Researcher: Which surface of the target, an arachnid acylphosphatase, does this 94-residue minibinder cover?

Target: MLQSVDFEVFGIVQGVFFRKYTRDKGKDLNLKGWCMNTSKGTVVGTMQGKEENIEEMKNWLRRTGSPMSKIEKCIFTNERHISKEEFSDFFIKKGDKMYSK

Starting binder: MLSIKELVKLYREVMKDIDEYAMKDGVLTDEEIEQLLMNSKEFLDLVEDSSPEKLKKHQEKLQELIEKEKKVFDESKNIKEVISIIEELVKVLQ

In silico complex, binder last:
């Protein structure tokens, strides 16, 4: 069963390659979506895929992140079942540009 | 001369710029990213663990090196030199 989940990660998560590690982990878990830095110092995004892989990604975002990140809080919202993934890959988003490996 | 708090902020801004640059495919290797992270962690841990007196004693050298890091990255994107400059920052506080 496919899920979509939005996330926001708080803490020391910018300038520590958090988005790169999030994209790589998402790809490893066959998740599609995107992540980006916000002006308030957080990382936000959307992830979509099989429910079990979403749960593993949630745990990674809560506890692990990139090697130097310090995760203070992680908020998941807009959790819903979907019939089809809406993205072709997992991207890093900046403005109108999307970056895949 | 910037305060220690301002110097750490400048350092983190440079690291944020490098992180933004790394979004482009193939510009940094995984090994370079690991070295940046390892050296950066060691430096910032030493700043946190150093007494205010020690940090003040080395403040001018720290500023010189952090400004050099920014200049090298902004002008050349020479990541090997950036990694080396962060190693110098570590040595100042060891």
């Amino acid at each position: 069963m496919l899920q979509s989940v939005d996330f926001e990660v708080f803490g020391i998560v910018q300038g520590v390659f958090f988005r790169k590690y999030t994209r790589d982990k998402g790809k490893d878990l066959n998740l599609k979506g995107w992540c980006m830095n916000t002006s308030k110092g957080t990382v936000v995004g959307t992830m979509q895929g099989k429910e079990e892989n979403i749960e593993e990604m949630k745990n990674w975002l809560r506890r692990t992140g990139s090697p130097m990140s310090k995760i203070e809080k992680c908020i998941f919202t807009n959790e819903r079942h979907i019939s089809k993934e809406e993205f072709s890959d997992f991207f890093i988003k900046k403005g109108d540009k999307m970056y895949s490996k | 001369m910037l305060s220690i708090k301002e110097l750490v902020k400048l350092y983190r801004e440079v690291m944020k710029d490098i992180d933004e640059y790394a979004m482009k495919d193939g510009v940094l290797t995984d090994e370079e990213i690991e070295q940046l992270l390892m050296n950066s962690k060691e430096f910032l841990d030493l700043v946190e663990d150093s007494s205010p007196e020690k940090l003040k004693k080395h403040q001018e050298k720290l500023q010189e090196l952090i400004e050099k890091e920014k200049k090298v990255f902004d002008e050349s994107k020479n990541i090997k030199e950036v990694i080396s400059i962060i190693e110098e920052l570590v040595k100042v506080l060891q």

Modeller: Its first two helices cover the target's loop from Gln14 to Phe17, the adjoining helix bearing Arg19, Lys20 and Tyr21, and the loop holding Pro67 and Met68. All structures and outcomes here are computed, with no experiment behind them. Residues are the binder's unless assigned to the target, and each variant is compared with the reference, the best design so far.

Researcher: What comes of methionine in place of Leu28 and asparagine in place of Ser40?

Modeller: Predicted affinity is much lower. Met28, in a loop, gains contact with target Phe17, but Asn40 in helix 2 loses serine's packing against target Met68. Either mutation could be responsible.

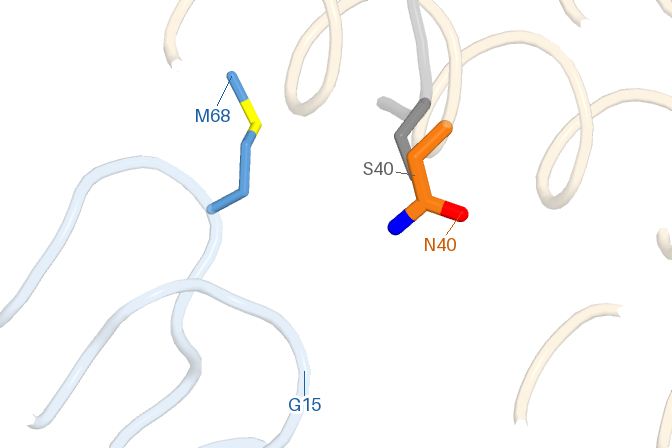
Asparagine in place of Ser40, with the old side chain gray, the new one orange, and target Gly15 and Met68 blue. These views use one predicted model apiece and draw its polar contacts as dashes; the text goes by what most predictions agree on, which may be fewer bonds.

Researcher: And tyrosine in place of Met15, in helix 1?

Modeller: That is a far poorer predicted binder. Methionine grazes target Gly15, whereas tyrosine reaches target Phe17 and Met68, and Leu37 loses target Val16. The ring may crowd the interface.

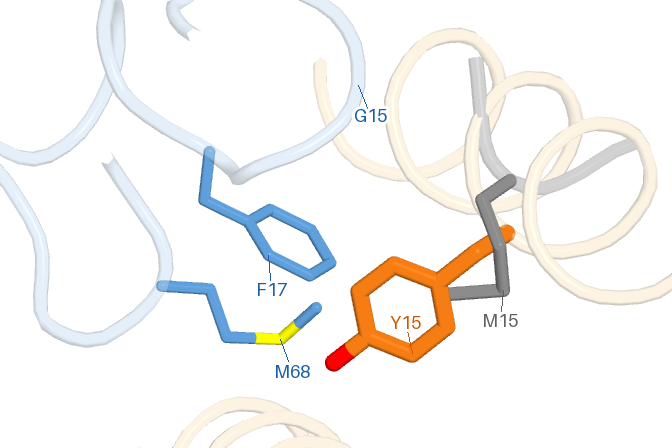
Tyrosine in place of Met15, with target Gly15, Phe17 and Met68.

Researcher: Alanine in place of Asp19, with valine in place of Asp25?

Modeller: The pair is predicted to be severely damaging, and no reliable pose emerges. Asp25 rests on target Lys101, while Asp19 in helix 1 hydrogen-bonds to the target backbone from Gly15 to Phe17 and pairs with target Arg19. Alanine can do neither, making it the likelier cause.

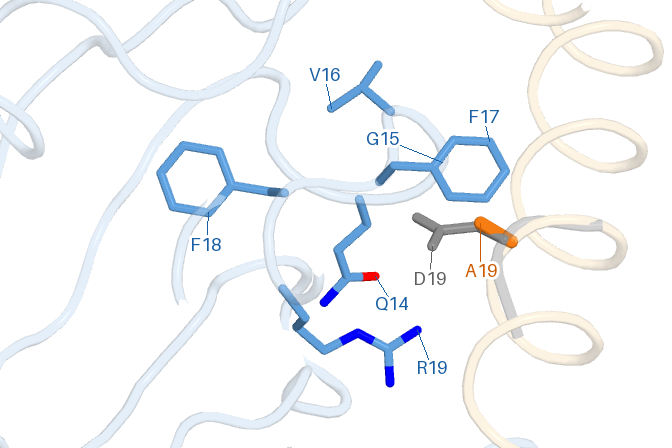
Alanine in place of Asp19, with target Gln14 through Arg19.

Researcher: What about phenylalanine in place of Lys16 and glycine in place of Ser40?

Modeller: This is predicted to bind better and becomes the reference. Position 16 in helix 1 trades a hydrogen bond to target Gln14 for packing on target Gln14 and Gly15, where a flat ring can lie close to the backbone. Arg12 gains target Ile12, while Gly40 and Lys41 have less contact with target Met68. Neither mutation can take sole credit.

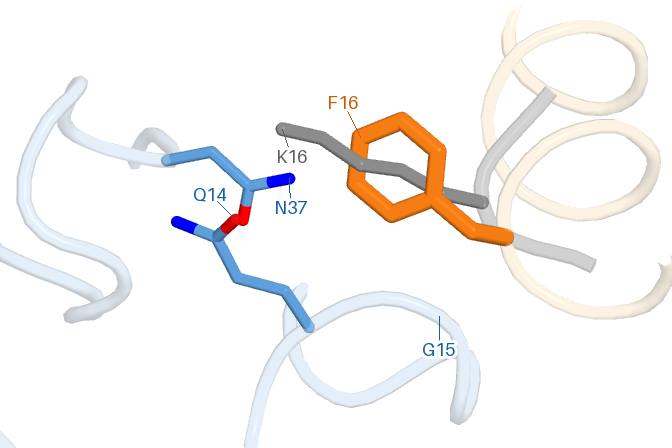
Phenylalanine in place of Lys16, with target Gln14, Gly15 and Asn37.

Researcher: Isoleucine in place of Asp25, plus glycine in place of Leu36?

Modeller: The variant comes out far behind in the prediction. Light contacts vanish, Asp25's with target Tyr99 and Leu36's with target Phe17 and Met68. Glycine may also loosen helix 2.

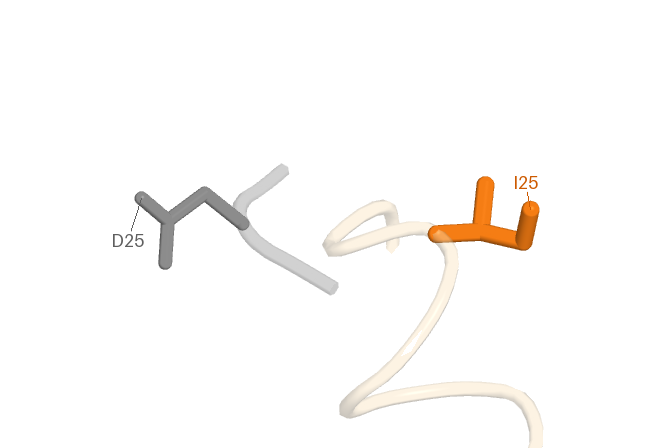
Isoleucine in place of Asp25, with the old binder laid onto the new pose.

Researcher: Glycine in place of Asp25, plus lysine in place of Glu87?

Modeller: Predicted affinity is higher, so both carry forward. Neither new residue holds onto the target, though Ile18 and Met23 gain target Phe17 as Glu20 and Met23 lose target Lys94. Glycine might relax the loop, or the charge reversal in helix 4 might act indirectly.

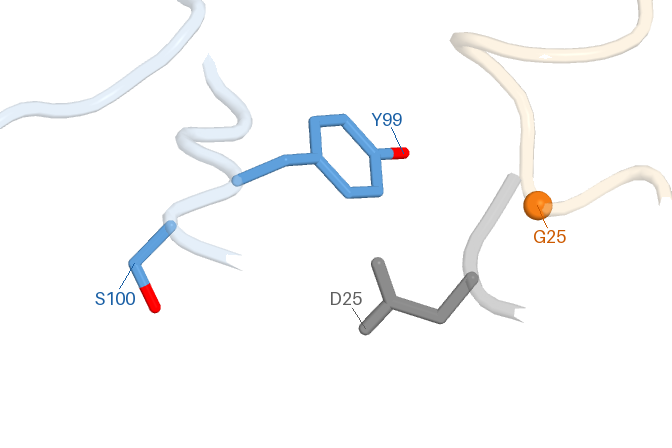
Glycine in place of Asp25, with target Tyr99 and Ser100.

Researcher: How do lysine in place of Phe16 and glutamate in place of Met23 fare?

Modeller: The variant is predicted to bind much worse. Lys16 only brushes target Gln14 and Gly15. Glu23 in helix 1 keeps target Ile92 but loses target Phe17 and Arg19, perhaps because a carboxylate replaces nonpolar packing poorly.

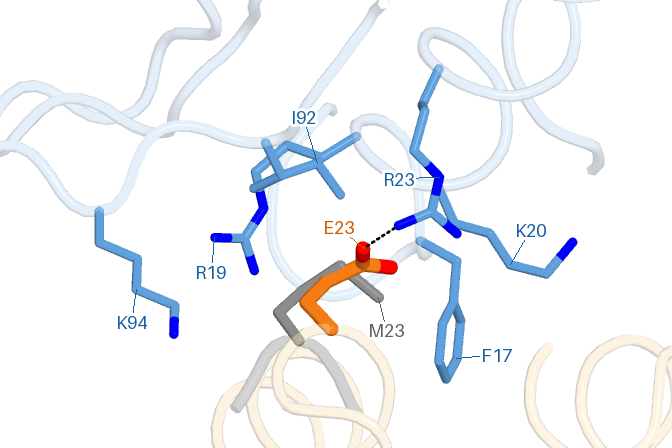
Glutamate in place of Met23, with target Phe17, Arg19 and Ile92.

Researcher: Lysine in place of Phe16, with alanine in place of Leu37?

Modeller: Predicted affinity is about the same, and the reference stays. Lys16 retains target Gly15. Ala37 in helix 2 keeps target Tyr21 and Pro67 but gives up target Val16, Phe17 and Met68. Gains elsewhere, including Met15 against target Phe17, may compensate.

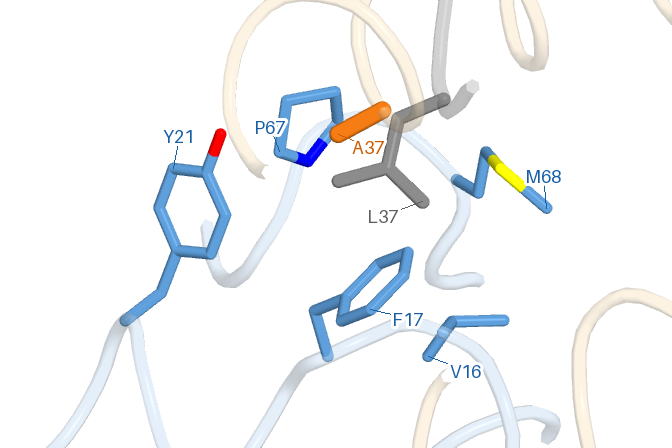
Alanine in place of Leu37, with target Val16, Phe17, Tyr21, Pro67 and Met68.

Researcher: And lysine in place of Phe16 with glutamate in place of Lys87?

Modeller: That falls far behind in the prediction. Lys16 hydrogen-bonds to target Gln14, but Ile18, Ala22 and Met23 all lose target Phe17. Since Lys16 is tolerated in the previous variant, position 87 may matter, though no direct contact explains how.

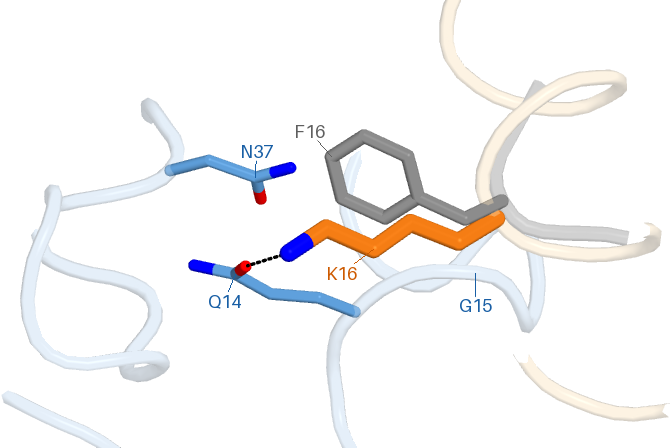
Lysine in place of Phe16, with target Gln14, Gly15 and Asn37.

Researcher: Phenylalanine in place of Ile33 and tyrosine in place of Lys41?

Modeller: Together they are predicted to be very damaging, leaving the binder's placement uncertain. In the reference, Ile33 fits against target Phe17 and Lys20, and Lys41 skims target Pro67 and Met68. This face of helix 2 may lack room for one or both rings.

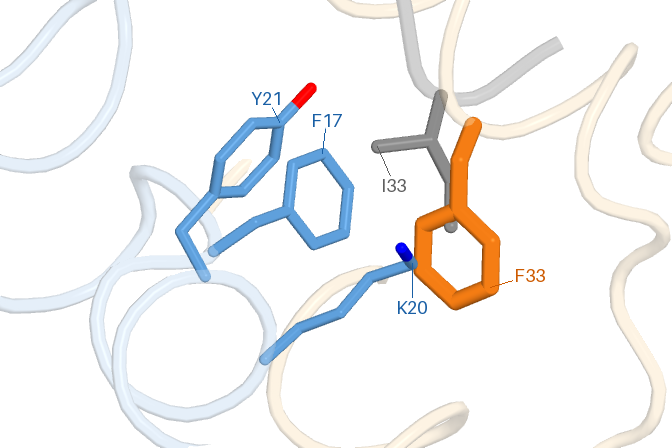
Phenylalanine in place of Ile33, with target Phe17, Lys20 and Tyr21.

Researcher: What about isoleucine in place of both Ala22 and Leu37?

Modeller: It is a much poorer predicted binder. Ile22 still meets target Phe17, but Ile37 loses target Val16 and Met68, and Asp30's salt bridge to target Lys20 breaks. Branching near the backbone may fit badly at either site.

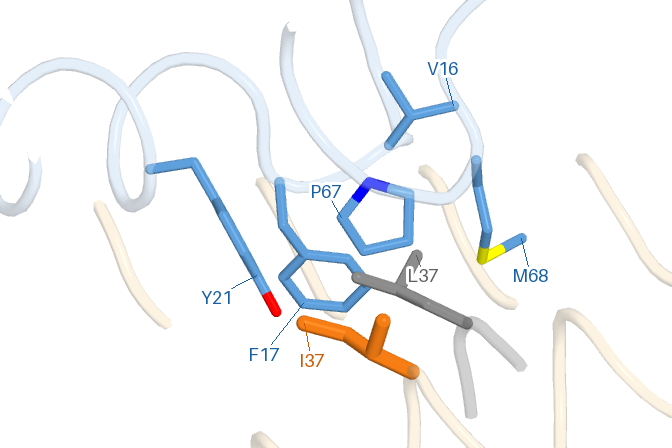
Isoleucine in place of Leu37, with target Val16, Phe17 and Met68.

Researcher: Lysine in place of Leu28, with arginine in place of Ile33?

Modeller: Predicted affinity is far lower. Both positions lose target Phe17, and Arg33 puts positive charge beside target Lys20, whose bridge to Asp30 disappears. Repulsion plausibly contributes.

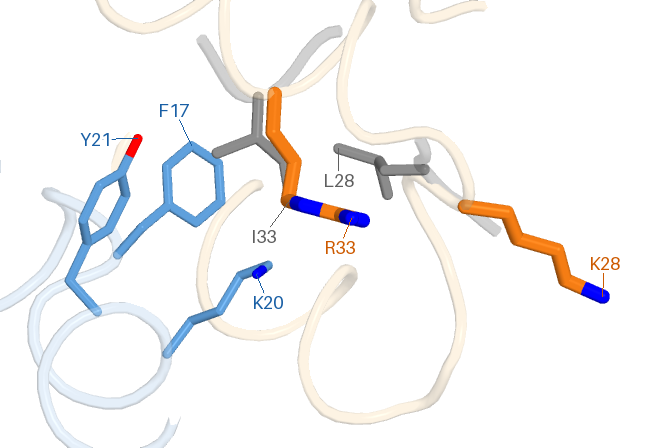
Arginine in place of Ile33 and lysine in place of Leu28, with target Phe17, Lys20 and Tyr21.

Researcher: Asparagine in place of Asp19, with threonine in place of Asp30?

Modeller: This is predicted to bind far worse, without a dependable pose. The mutations remove charges that pair with target Arg19 and Lys20. Asparagine also probably accepts the target loop's backbone hydrogen bonds less well, though its effect is not isolated.

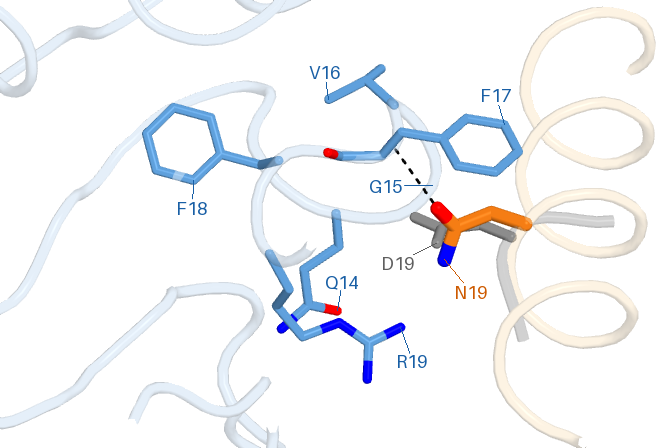
Asparagine in place of Asp19, with target Gln14 through Arg19.

Researcher: And arginine in place of Leu28 alone?

Modeller: It is predicted to be strongly damaging. Leucine's slight contact with target Phe17 goes, as does Met23's packing there, although Leu36 gains some. Leucine may support the binder's loop around that ring.

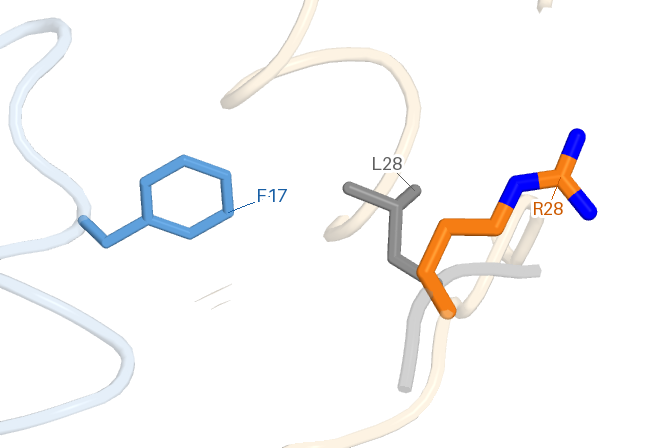
Arginine in place of Leu28, with target Phe17.

Researcher: Leucine in place of Phe16 and tyrosine in place of Asp30?

Modeller: The prediction puts this far behind. Leu16 scarcely reaches target Gly15, and Tyr30 exchanges the bridge to target Lys20 for packing on target Tyr21 and a hydrogen bond to target Asp24. The binder shifts, and the new contacts apparently cannot cover the losses.

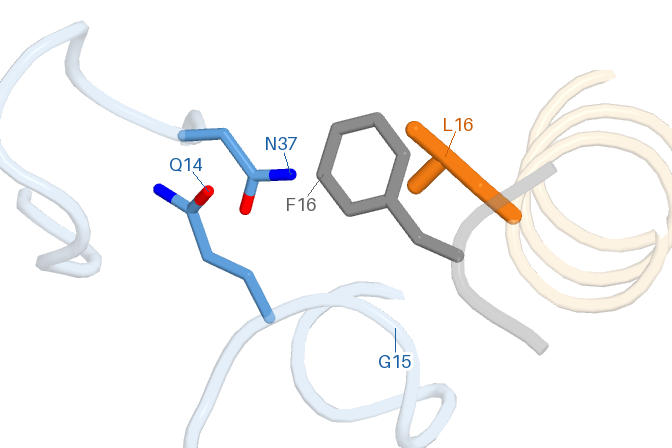
Leucine in place of Phe16, with target Gln14, Gly15 and Asn37.

Researcher: What does phenylalanine in place of Tyr11 do?

Modeller: It is predicted to be advantageous and joins the reference. Tyrosine, in helix 1, has no lasting target contact, and phenylalanine only grazes target Met68, while Glu20 loses its hydrogen bond to target Asn37. Dropping the hydroxyl may suit nonpolar surroundings, but the contacts explain little.

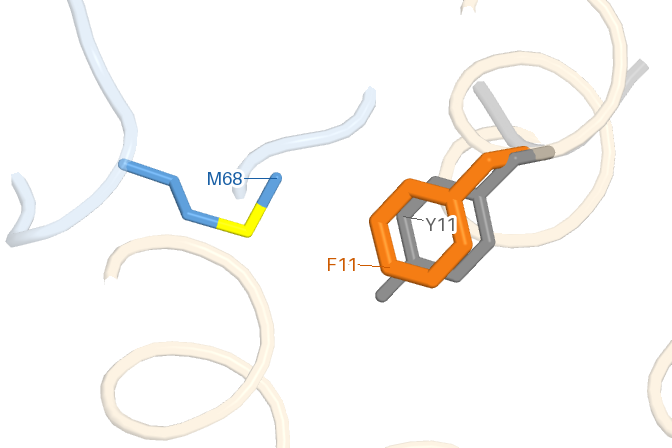
Phenylalanine in place of Tyr11, with target Met68.

Researcher: Isoleucine in place of Met15, with methionine in place of Leu37?

Modeller: The pair is predicted to be tolerated, with no clear gain, and is not kept. These nonpolar replacements meet the same target residues as before, Met68 for Ile15 and Val16, Phe17, Tyr21, Pro67 and Met68 for Met37.

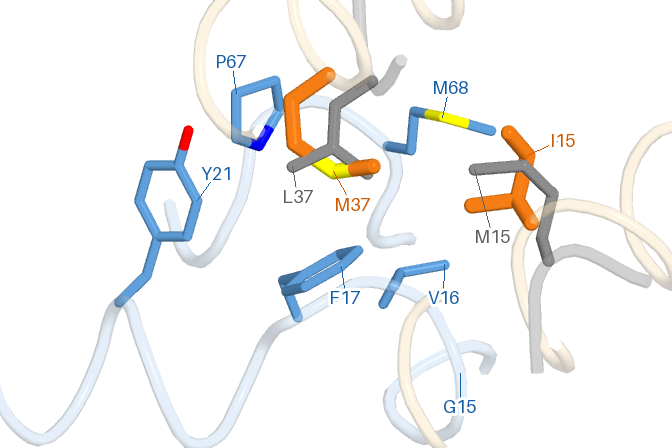
Methionine in place of Leu37 and isoleucine in place of Met15, with target Phe17, Tyr21 and Met68.

Researcher: Histidine in place of Phe16, with tyrosine in place of Leu37?

Modeller: That is a poorer predicted binder. His16 loses target Gln14, Tyr37 loses target Tyr21, and Ile18 and Met23 part from target Phe17. Either more polar side chain may fit less well.

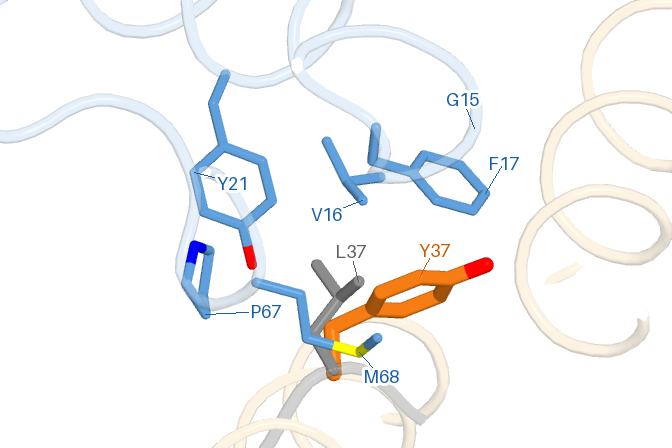
Tyrosine in place of Leu37, with target Phe17, Tyr21 and Met68.

Researcher: And phenylalanine in place of Leu44?

Modeller: It comes out about level in the prediction, so leucine stays. The ring turns a glancing contact from helix 2 to target Met68 into fuller packing, without evident benefit.

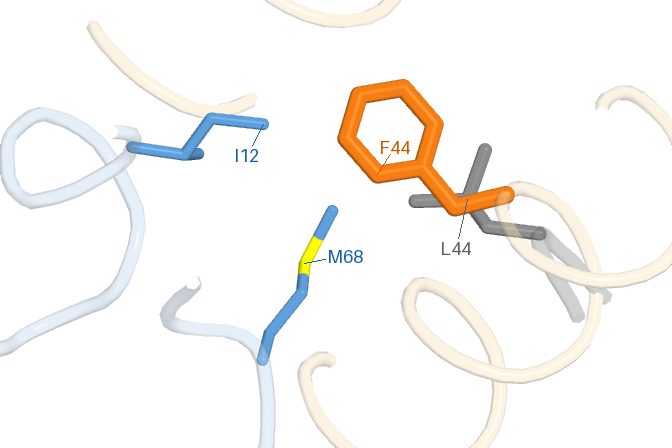
Phenylalanine in place of Leu44, with target Ile12 and Met68.

Researcher: Which design is best overall?

Modeller: The one carrying Phe11, Phe16, Gly25, Gly40 and Lys87. It is predicted to bind far better than the start, with a confidently modelled interface.

Its sequence: MLSIKELVKLFREVMFDIDEYAMKGGVLTDEEIEQLLMNGKEFLDLVEDSSPEKLKKHQEKLQELIEKEKKVFDESKNIKEVISIIKELVKVLQ

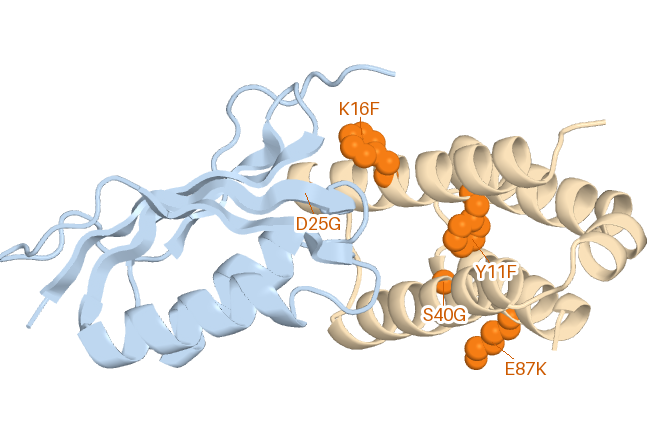
The final complex, with the target pale blue, the binder pale orange and side chains differing from the start as orange spheres.

Researcher: What does this target want from a binder?

Modeller: The predictions favor aspartate at 19, engaging the target's loop backbone and Arg19, and aspartate at 30, facing target Lys20. Around target Phe17 they favor nonpolar Ile18, Ala22, Met23, Leu28 and Ile33. Leucine or methionine at 37 spans the target's hydrophobic patch, and phenylalanine at 16 covers target Gln14 and Gly15, although one variant tolerates losing both. Phenylalanine is preferred to tyrosine at 11.

They disfavor tyrosine at 15 and arginine at 28. Paired mutations also argue, less directly, against removing the charges at 19 and 30, adding charge at 23 or 33, or placing rings at 33 and 41.